# Fitting a nanobody to a BadM/Rrf2 family regulator

A tryptophan near the C-terminus is the landmark of this site on the target, a bacterial transcriptional regulator of the BadM/Rrf2 family. The binder is a nanobody of 117 residues.

Target sequence: MRLGNTTKYAFESLAYLIRSHARDEWAQIADIAAASGIPRKYLEQVLLDLKTGGILESKKGQGGGYRLSRSPDEISIGQVLGAIQGELLPLPEWLEDEGAAFSTDSGLGDVVRQARDTVKRLFEQTSIEVLVCRPNSWV

Starting design: QWQLVESGGGLVQAGGSLRLSCTASGFTISKFMFGWYRQTAGNEREWVAFIGSRGTALYADSVKGRFTISRDNAKNTVYLQMNSLKPEDTAVYYCAAKSVSREGPSWGQGTPVTVSS

Structure prediction before any mutation:
Amino acid sequence: MRLGNTTKYAFESLAYLIRSHARDEWAQIADIAAASGIPRKYLEQVLLDLKTGGILESKKGQGGGYRLSRSPDEISIGQVLGAIQGELLPLPEWLEDEGAAFSTDSGLGDVVRQARDTVKRLFEQTSIEVLVCRPNSWV
Amino acid sequence: QWQLVESGGGLVQAGGSLRLSCTASGFTISKFMFGWYRQTAGNEREWVAFIGSRGTALYADSVKGRFTISRDNAKNTVYLQMNSLKPEDTAVYYCAAKSVSREGPSWGQGTPVTVSS
């Protein structure tokens, strides 16, 4: 699993959009770019990918922009990663090849699948709320 | 009015276990994140554990592997299972609830825990 700059930009954009959601505001690309420092050309594609993935909605014209399609607690980190990267942890082809000498007769495939499923569950159980809430700053 | 009430504290010998409860009234916990914190006299509150609205748990290094945070939305309650207790775990334990739409966290009144050697 590799979380590159596009994923970083997605999370930074979402941190801004969570805050604008709390204010019931649409966020313009210019405002997101200014707050996050993301190069605008990358930001535009990131926001489109998040919209295509159903995480954001957009409105054209004055007073428009982007906003979350639903409450932050209803959007998981796993859904964001799916929208940006697709399948996060594809199994190696040789583990999925039933013709491989060890794929059906060894425990390695089971261990690798369990690891992938564990990571996928963690991301699905984690909402984007964590992007803006740090427990040790509550005091 | 929104309230959090911690319970389950007490006196326990080192190596023992306690389960703390944090029960909410006046709101339903399903959309809230929760944290457990602890405080000793003369010190600021220290973060102990966190549970997200969808169930992901995080822990301070000092309690990893010994403490487990959980939630039961049907009972409107968050728990802290504390195992392998040490004298340094002695503190007043507080729970706090927060959501992204709420300006500040809601705090409970605390429950004291004493771990004797």

Every structure and effect on binding described here comes from computation, not experiment. Numbering runs sequentially along each chain rather than by an antibody scheme, and each mutant is built on the running best.

## 1. K98V

Binder Lys98, in CDR3, lies against target Trp138. Is K98V predicted to strengthen or weaken binding?

It is predicted to weaken it, and the mutant has no reliable pose. Valine may be too short to replace lysine's long hydrocarbon stem against the indole.

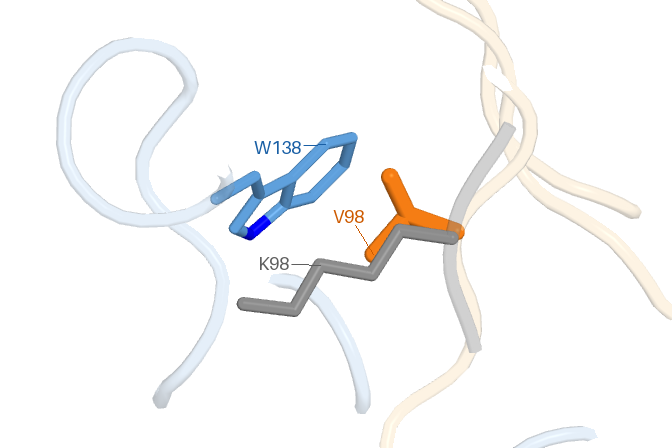
K98V beside target Trp138, with the old side chain gray, the new one orange and the target blue. Each close-up shows one of several predicted models, with close polar atoms joined by dashes; the text counts only contacts that most of the models share.

## 2. F34I

Binder Phe34, in CDR1, only grazes target Trp138. Should we expect F34I to improve the binder?

No, expect a decline. The complex cannot be modelled with confidence. This position usually faces a nanobody's core, so the ring may support the fold.

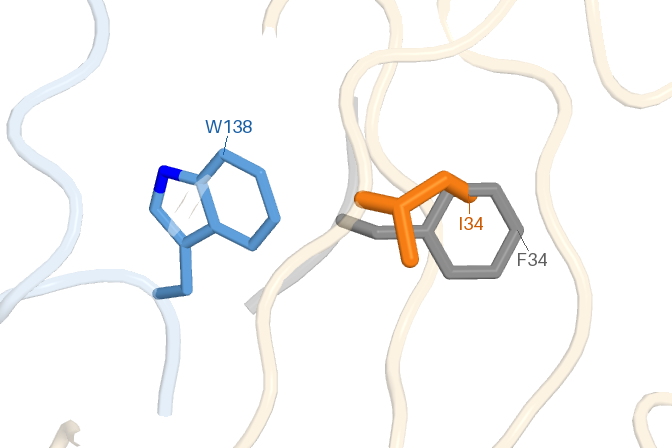
F34I near target Trp138.

## 3. M33Y

Binder Met33, in CDR1, touches target Glu129, Cys133 and Trp138. Is M33Y likely to boost binding?

No, a decline is predicted, and the binder's placement becomes uncertain. A rigid ring may not fit where flexible methionine does.

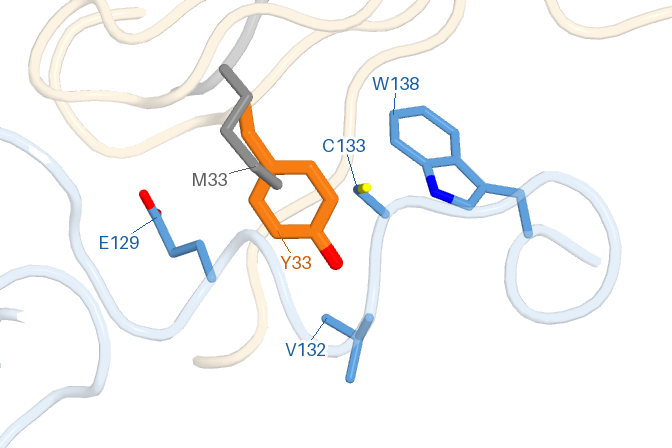
M33Y among target Glu129, Val132, Cys133 and Trp138.

## 4. G52L and S101A

Neither binder Gly52 (CDR2) nor Ser101 (CDR3) holds a steady target contact. Are G52L and S101A together beneficial, detrimental or neutral?

Beneficial, by prediction, and both carry forward. Leu52 meets target Val130, while Ala101 brushes target Ala22. The new hydrophobic pairing is a plausible cause, but this mutant cannot separate the two substitutions.

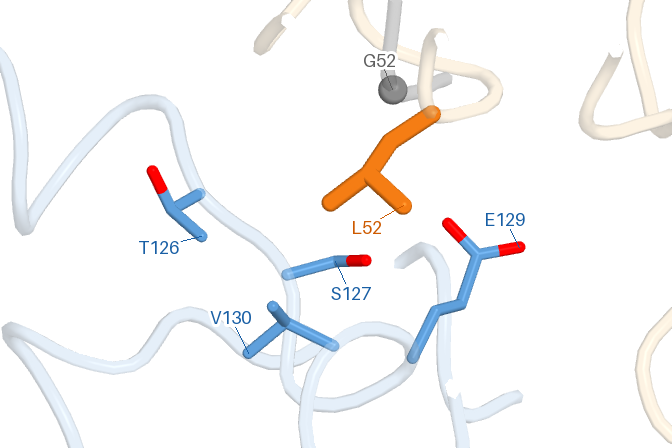
G52L with target Thr126, Ser127, Glu129 and Val130.

## 5. S99T

Binder Ser99, in CDR3, makes no lasting contact with the target. Would you keep S99T or drop it?

Keep it; predicted binding improves. Thr99 also stays off the target, but binder Lys31 gains a salt bridge to target Glu74, and binder Arg54 a hydrogen bond to the backbone of target Glu124. Threonine's branch may steady the loop.

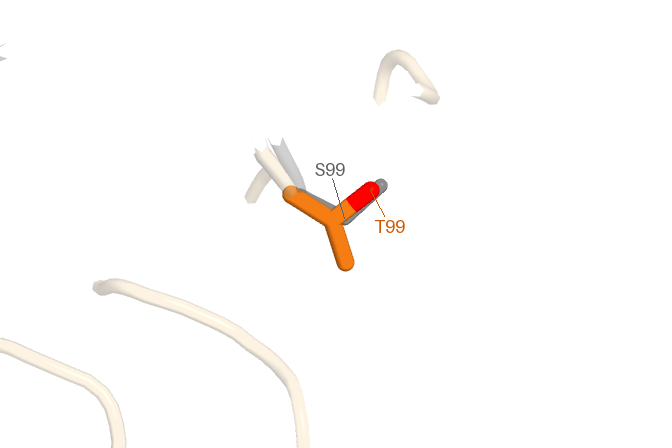
S99T, with no target residue close enough to draw.

## 6. S53T and T56Y

In CDR2, binder Ser53 hydrogen-bonds to target Glu129, while binder Thr56 touches and hydrogen-bonds to target Thr126. Where does the mutant with S53T and T56Y stand relative to the running best?

Far behind in predicted binding, with no dependable pose. Added bulk may disrupt these short polar links, though either substitution could be responsible.

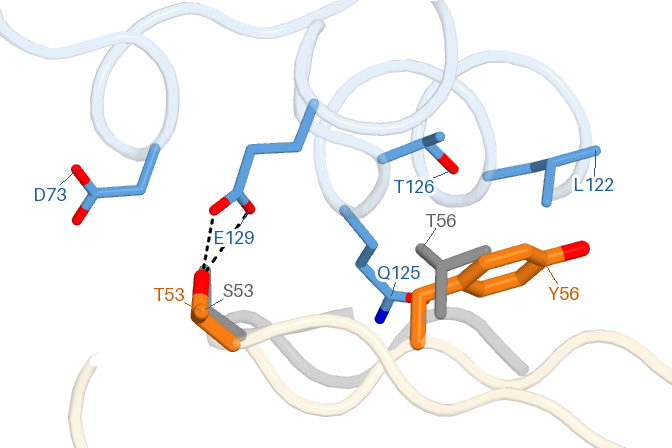
S53T and T56Y with target Asp73, Leu122, Gln125, Thr126 and Glu129.

## 7. G104R

Binder Gly104, in CDR3, has no steady partner on the target. Is G104R predicted to strengthen or weaken binding?

It is predicted to strengthen it, and joins the running best. Arg104 finds no partner either, but neighbouring Pro105 now meets target Trp138. Binder Met33 reaches target Val132 and binder Phe50 reaches target Arg134, while the contact with target Ala22 goes. Replacing a flexible glycine may reshape the loop.

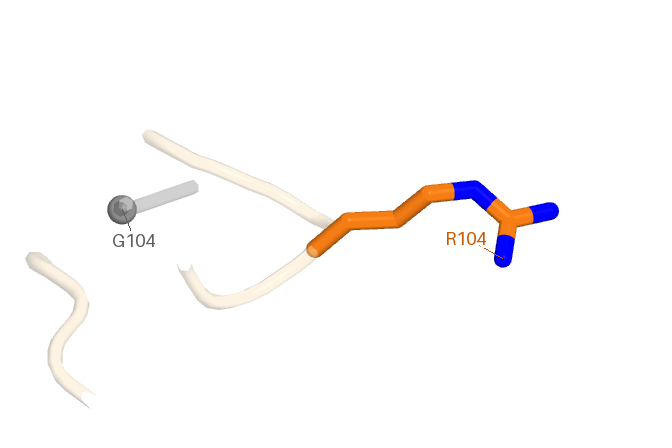
G104R, with the old binder laid onto the new pose and no target residue near enough to draw.

## 8. S53R and P105Y

Binder Ser53 hydrogen-bonds to target Glu129, and binder Pro105, in CDR3, rests on target Trp138. If we introduce S53R and P105Y, should we expect improvement?

No, expect a decline. Arg53 forms salt bridges with target Asp73 and Glu129, and Tyr105 still touches Trp138. However, binder Lys31 loses its bridge to Asp73, and binder Met33 leaves target Val132 and Trp138. The new charge pairs may not repay those losses; neither substitution is tested alone.

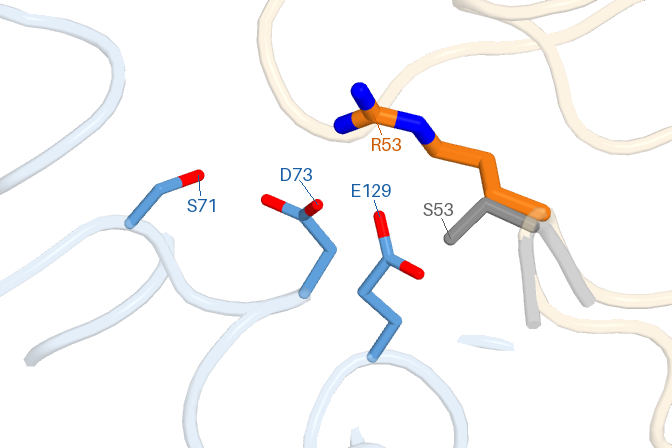
S53R with target Ser71, Asp73 and Glu129.

## 9. F34V

Binder Phe34 still only skims target Trp138. Should we expect F34V to boost binding?

No, weaker binding is predicted. Val34 has no steady target contact, and despite gains elsewhere, the salt bridge from binder Lys31 to target Asp73 disappears. As with isoleucine, a smaller residue may leave CDR1 poorly supported.

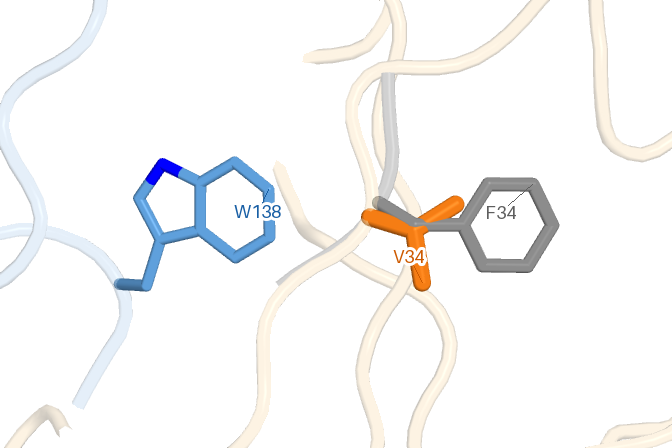
F34V near target Trp138.

## 10. M33R

Binder Met33 now nestles among target Glu129, Val132, Cys133 and Trp138. Is M33R beneficial, detrimental or neutral?

Strongly detrimental, by prediction, and no trustworthy pose emerges. Although Glu129 offers an opposite charge, this largely nonpolar recess probably cannot accommodate a long, charged side chain.

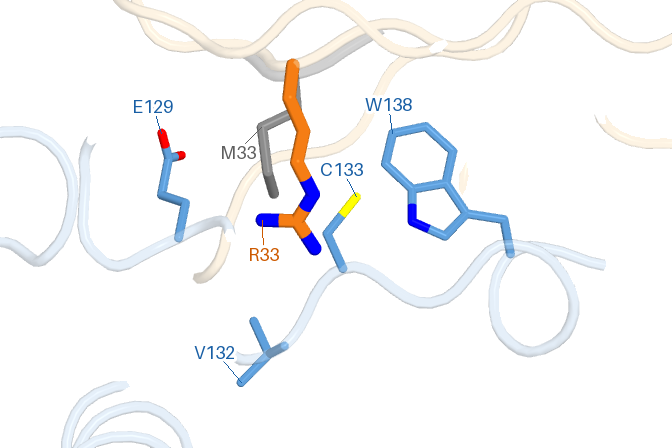
M33R among target Glu129, Val132, Cys133 and Trp138.

## 11. T56Y and P105V

Binder Thr56 hydrogen-bonds to target Thr126, and binder Pro105 touches target Trp138. Would you keep or drop T56Y with P105V?

Drop the pair; predicted binding suffers. Tyr56 lies against target Leu122 and Thr126 without the hydrogen bond, while Val105 retains the Trp138 contact. Both mutants containing Tyr56 decline, suggesting that the bond matters, but each carries a second substitution.

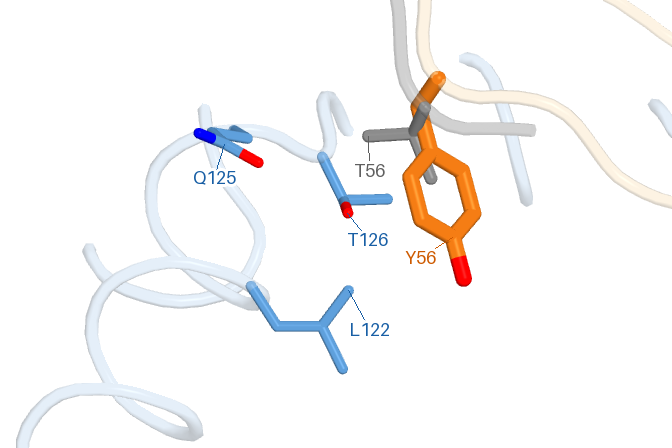
T56Y with target Leu122, Gln125 and Thr126.

## 12. F50M

Binder Phe50, in CDR2, covers target Cys133, Arg134, Pro135 and Trp138. Where does F50M stand against the running best?

About level in predicted binding, so Phe50 stays. Met50 keeps these contacts except Arg134, suggesting that hydrophobic bulk matters more here than aromaticity.

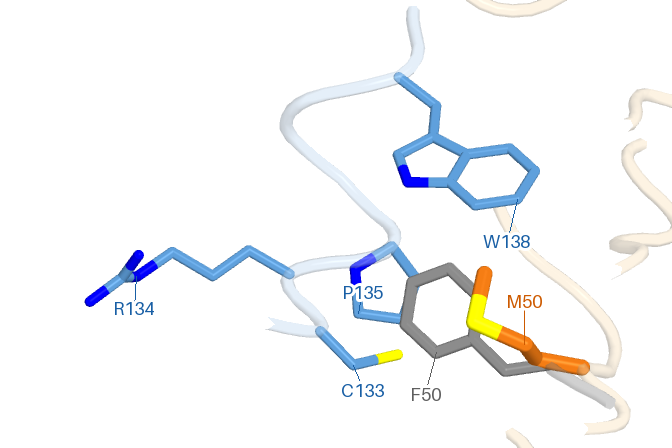
F50M with target Cys133, Arg134, Pro135 and Trp138.

## 13. A96F

Binder Ala96, at the base of CDR3, sits against target Trp138. Is A96F predicted to strengthen or weaken binding?

It is predicted to weaken it. Phe96 touches target Pro135 instead, and binder Tyr37 loses both its hydrogen bond to the Pro135 backbone and its contact with target Val139. The ring probably crowds the target's tail out of position.

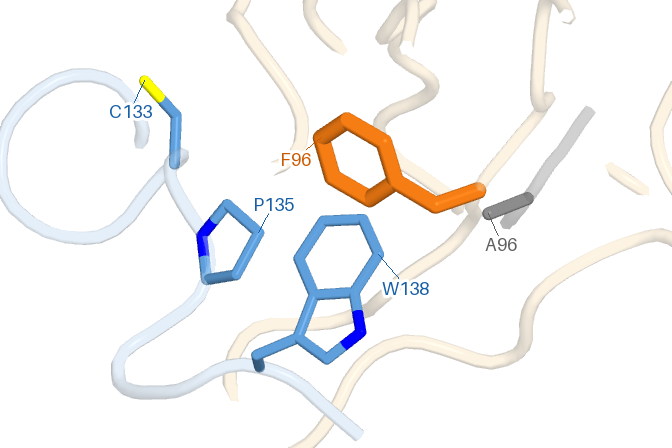
A96F with target Cys133, Pro135 and Trp138.

## 14. L52A

Binder Leu52 leans on target Val130. If we introduce L52A, should the binder improve?

No, expect a large decline. Ala52 loses steady contact, and binder Ser53 loses its backbone hydrogen bond to target Glu129. Binder Phe50 picks up Val130, apparently without compensating. Because binder Ala101 remains, this mutant shows that leucine itself contributes.

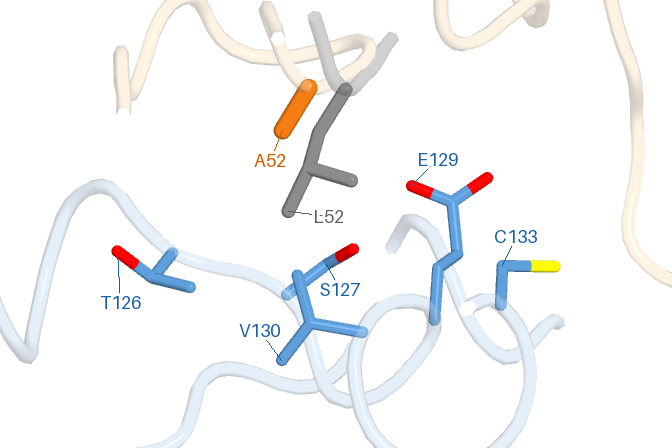
L52A with target Thr126, Ser127, Glu129, Val130 and Cys133.

## 15. M33I

Binder Met33 contacts target Glu129, Val132, Cys133 and Trp138. Should we expect M33I to boost binding?

Yes, a boost is predicted, and the substitution carries forward. Ile33 touches only Glu129 and Trp138, but binder Val100 gains target Val132, and binder Tyr37 settles against target Pro135. A compact hydrophobic residue may let its neighbours fit more closely.

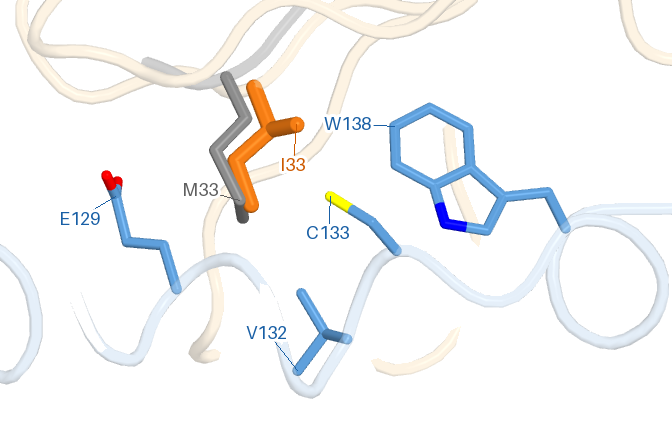
M33I among target Glu129, Val132, Cys133 and Trp138.

## 16. L52G

Binder Leu52 now touches target Glu129 and Val130. Is L52G beneficial, detrimental or neutral?

It is predicted to be severely detrimental, leaving no reliable pose. As with alanine, the likely cause is lost hydrophobic cover over the target helix.

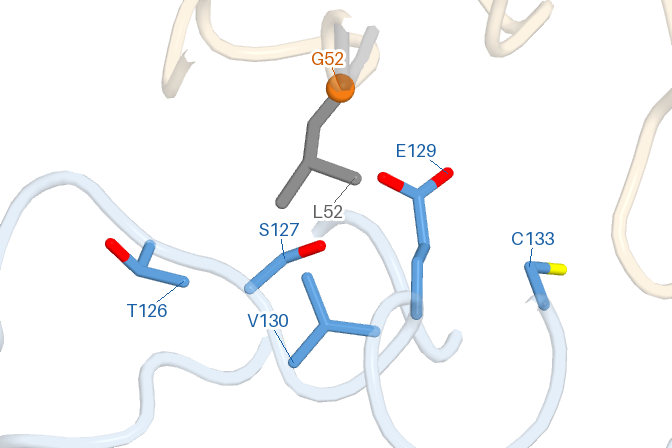
L52G with target Thr126, Ser127, Glu129, Val130 and Cys133.

## 17. I33F

Binder Ile33 rests against target Glu129 and Trp138. Would you keep I33F or drop it?

Drop it; predicted binding falls sharply. Phe33 keeps both contacts, but Glu129 loses its contact with binder Leu52 and its backbone hydrogen bond from binder Ser53. As with tyrosine, a ring seems too bulky and may wedge the surfaces apart.

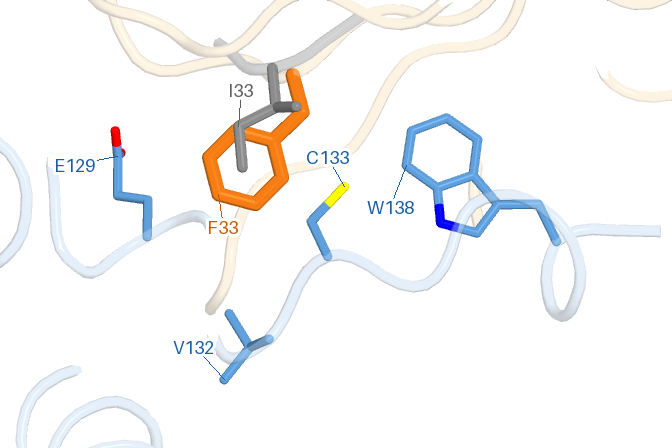
I33F among target Glu129, Val132, Cys133 and Trp138.

## What this target wants

The best design carries M33I, G52L, S99T, S101A and G104R. It is predicted to bind far better than the start, with a confidently modelled interface.

Final design: QWQLVESGGGLVQAGGSLRLSCTASGFTISKFIFGWYRQTAGNEREWVAFILSRGTALYADSVKGRFTISRDNAKNTVYLQMNSLKPEDTAVYYCAAKTVARERPSWGQGTPVTVSS

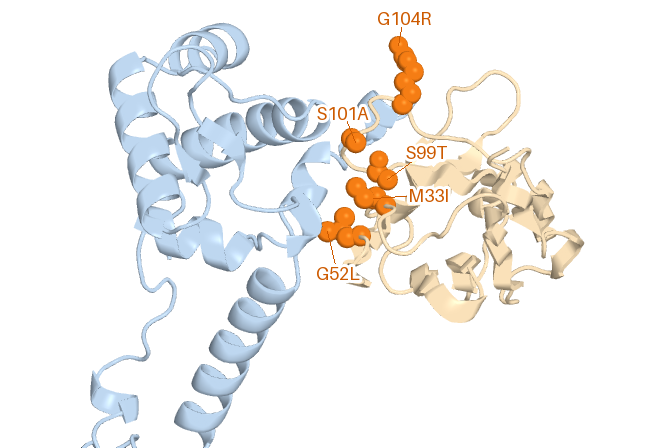
The final complex, with the target pale blue, the binder pale orange and the side chains that differ from the start as orange spheres.

The predictions favor a snug, mostly nonpolar cradle for target Trp138, built from binder Ile33, Tyr37, Phe50, Ala96, Lys98 and Pro105. Position 33 does best with a compact aliphatic side chain and position 96 with a small one. Position 98 prefers long lysine to valine, while position 50 accepts phenylalanine or methionine.

Along the target's Thr126 to Val130 stretch, they favor leucine at binder position 52. Small hydrogen-bonding residues at 53 and 56 also look preferable, though that evidence comes from paired substitutions. In CDR3, Thr99 and Arg104 appear to help indirectly.

The changes to avoid, on these predictions, are rings or arginine at binder position 33, bulk at 96, and smaller side chains in place of Leu52 or Phe34.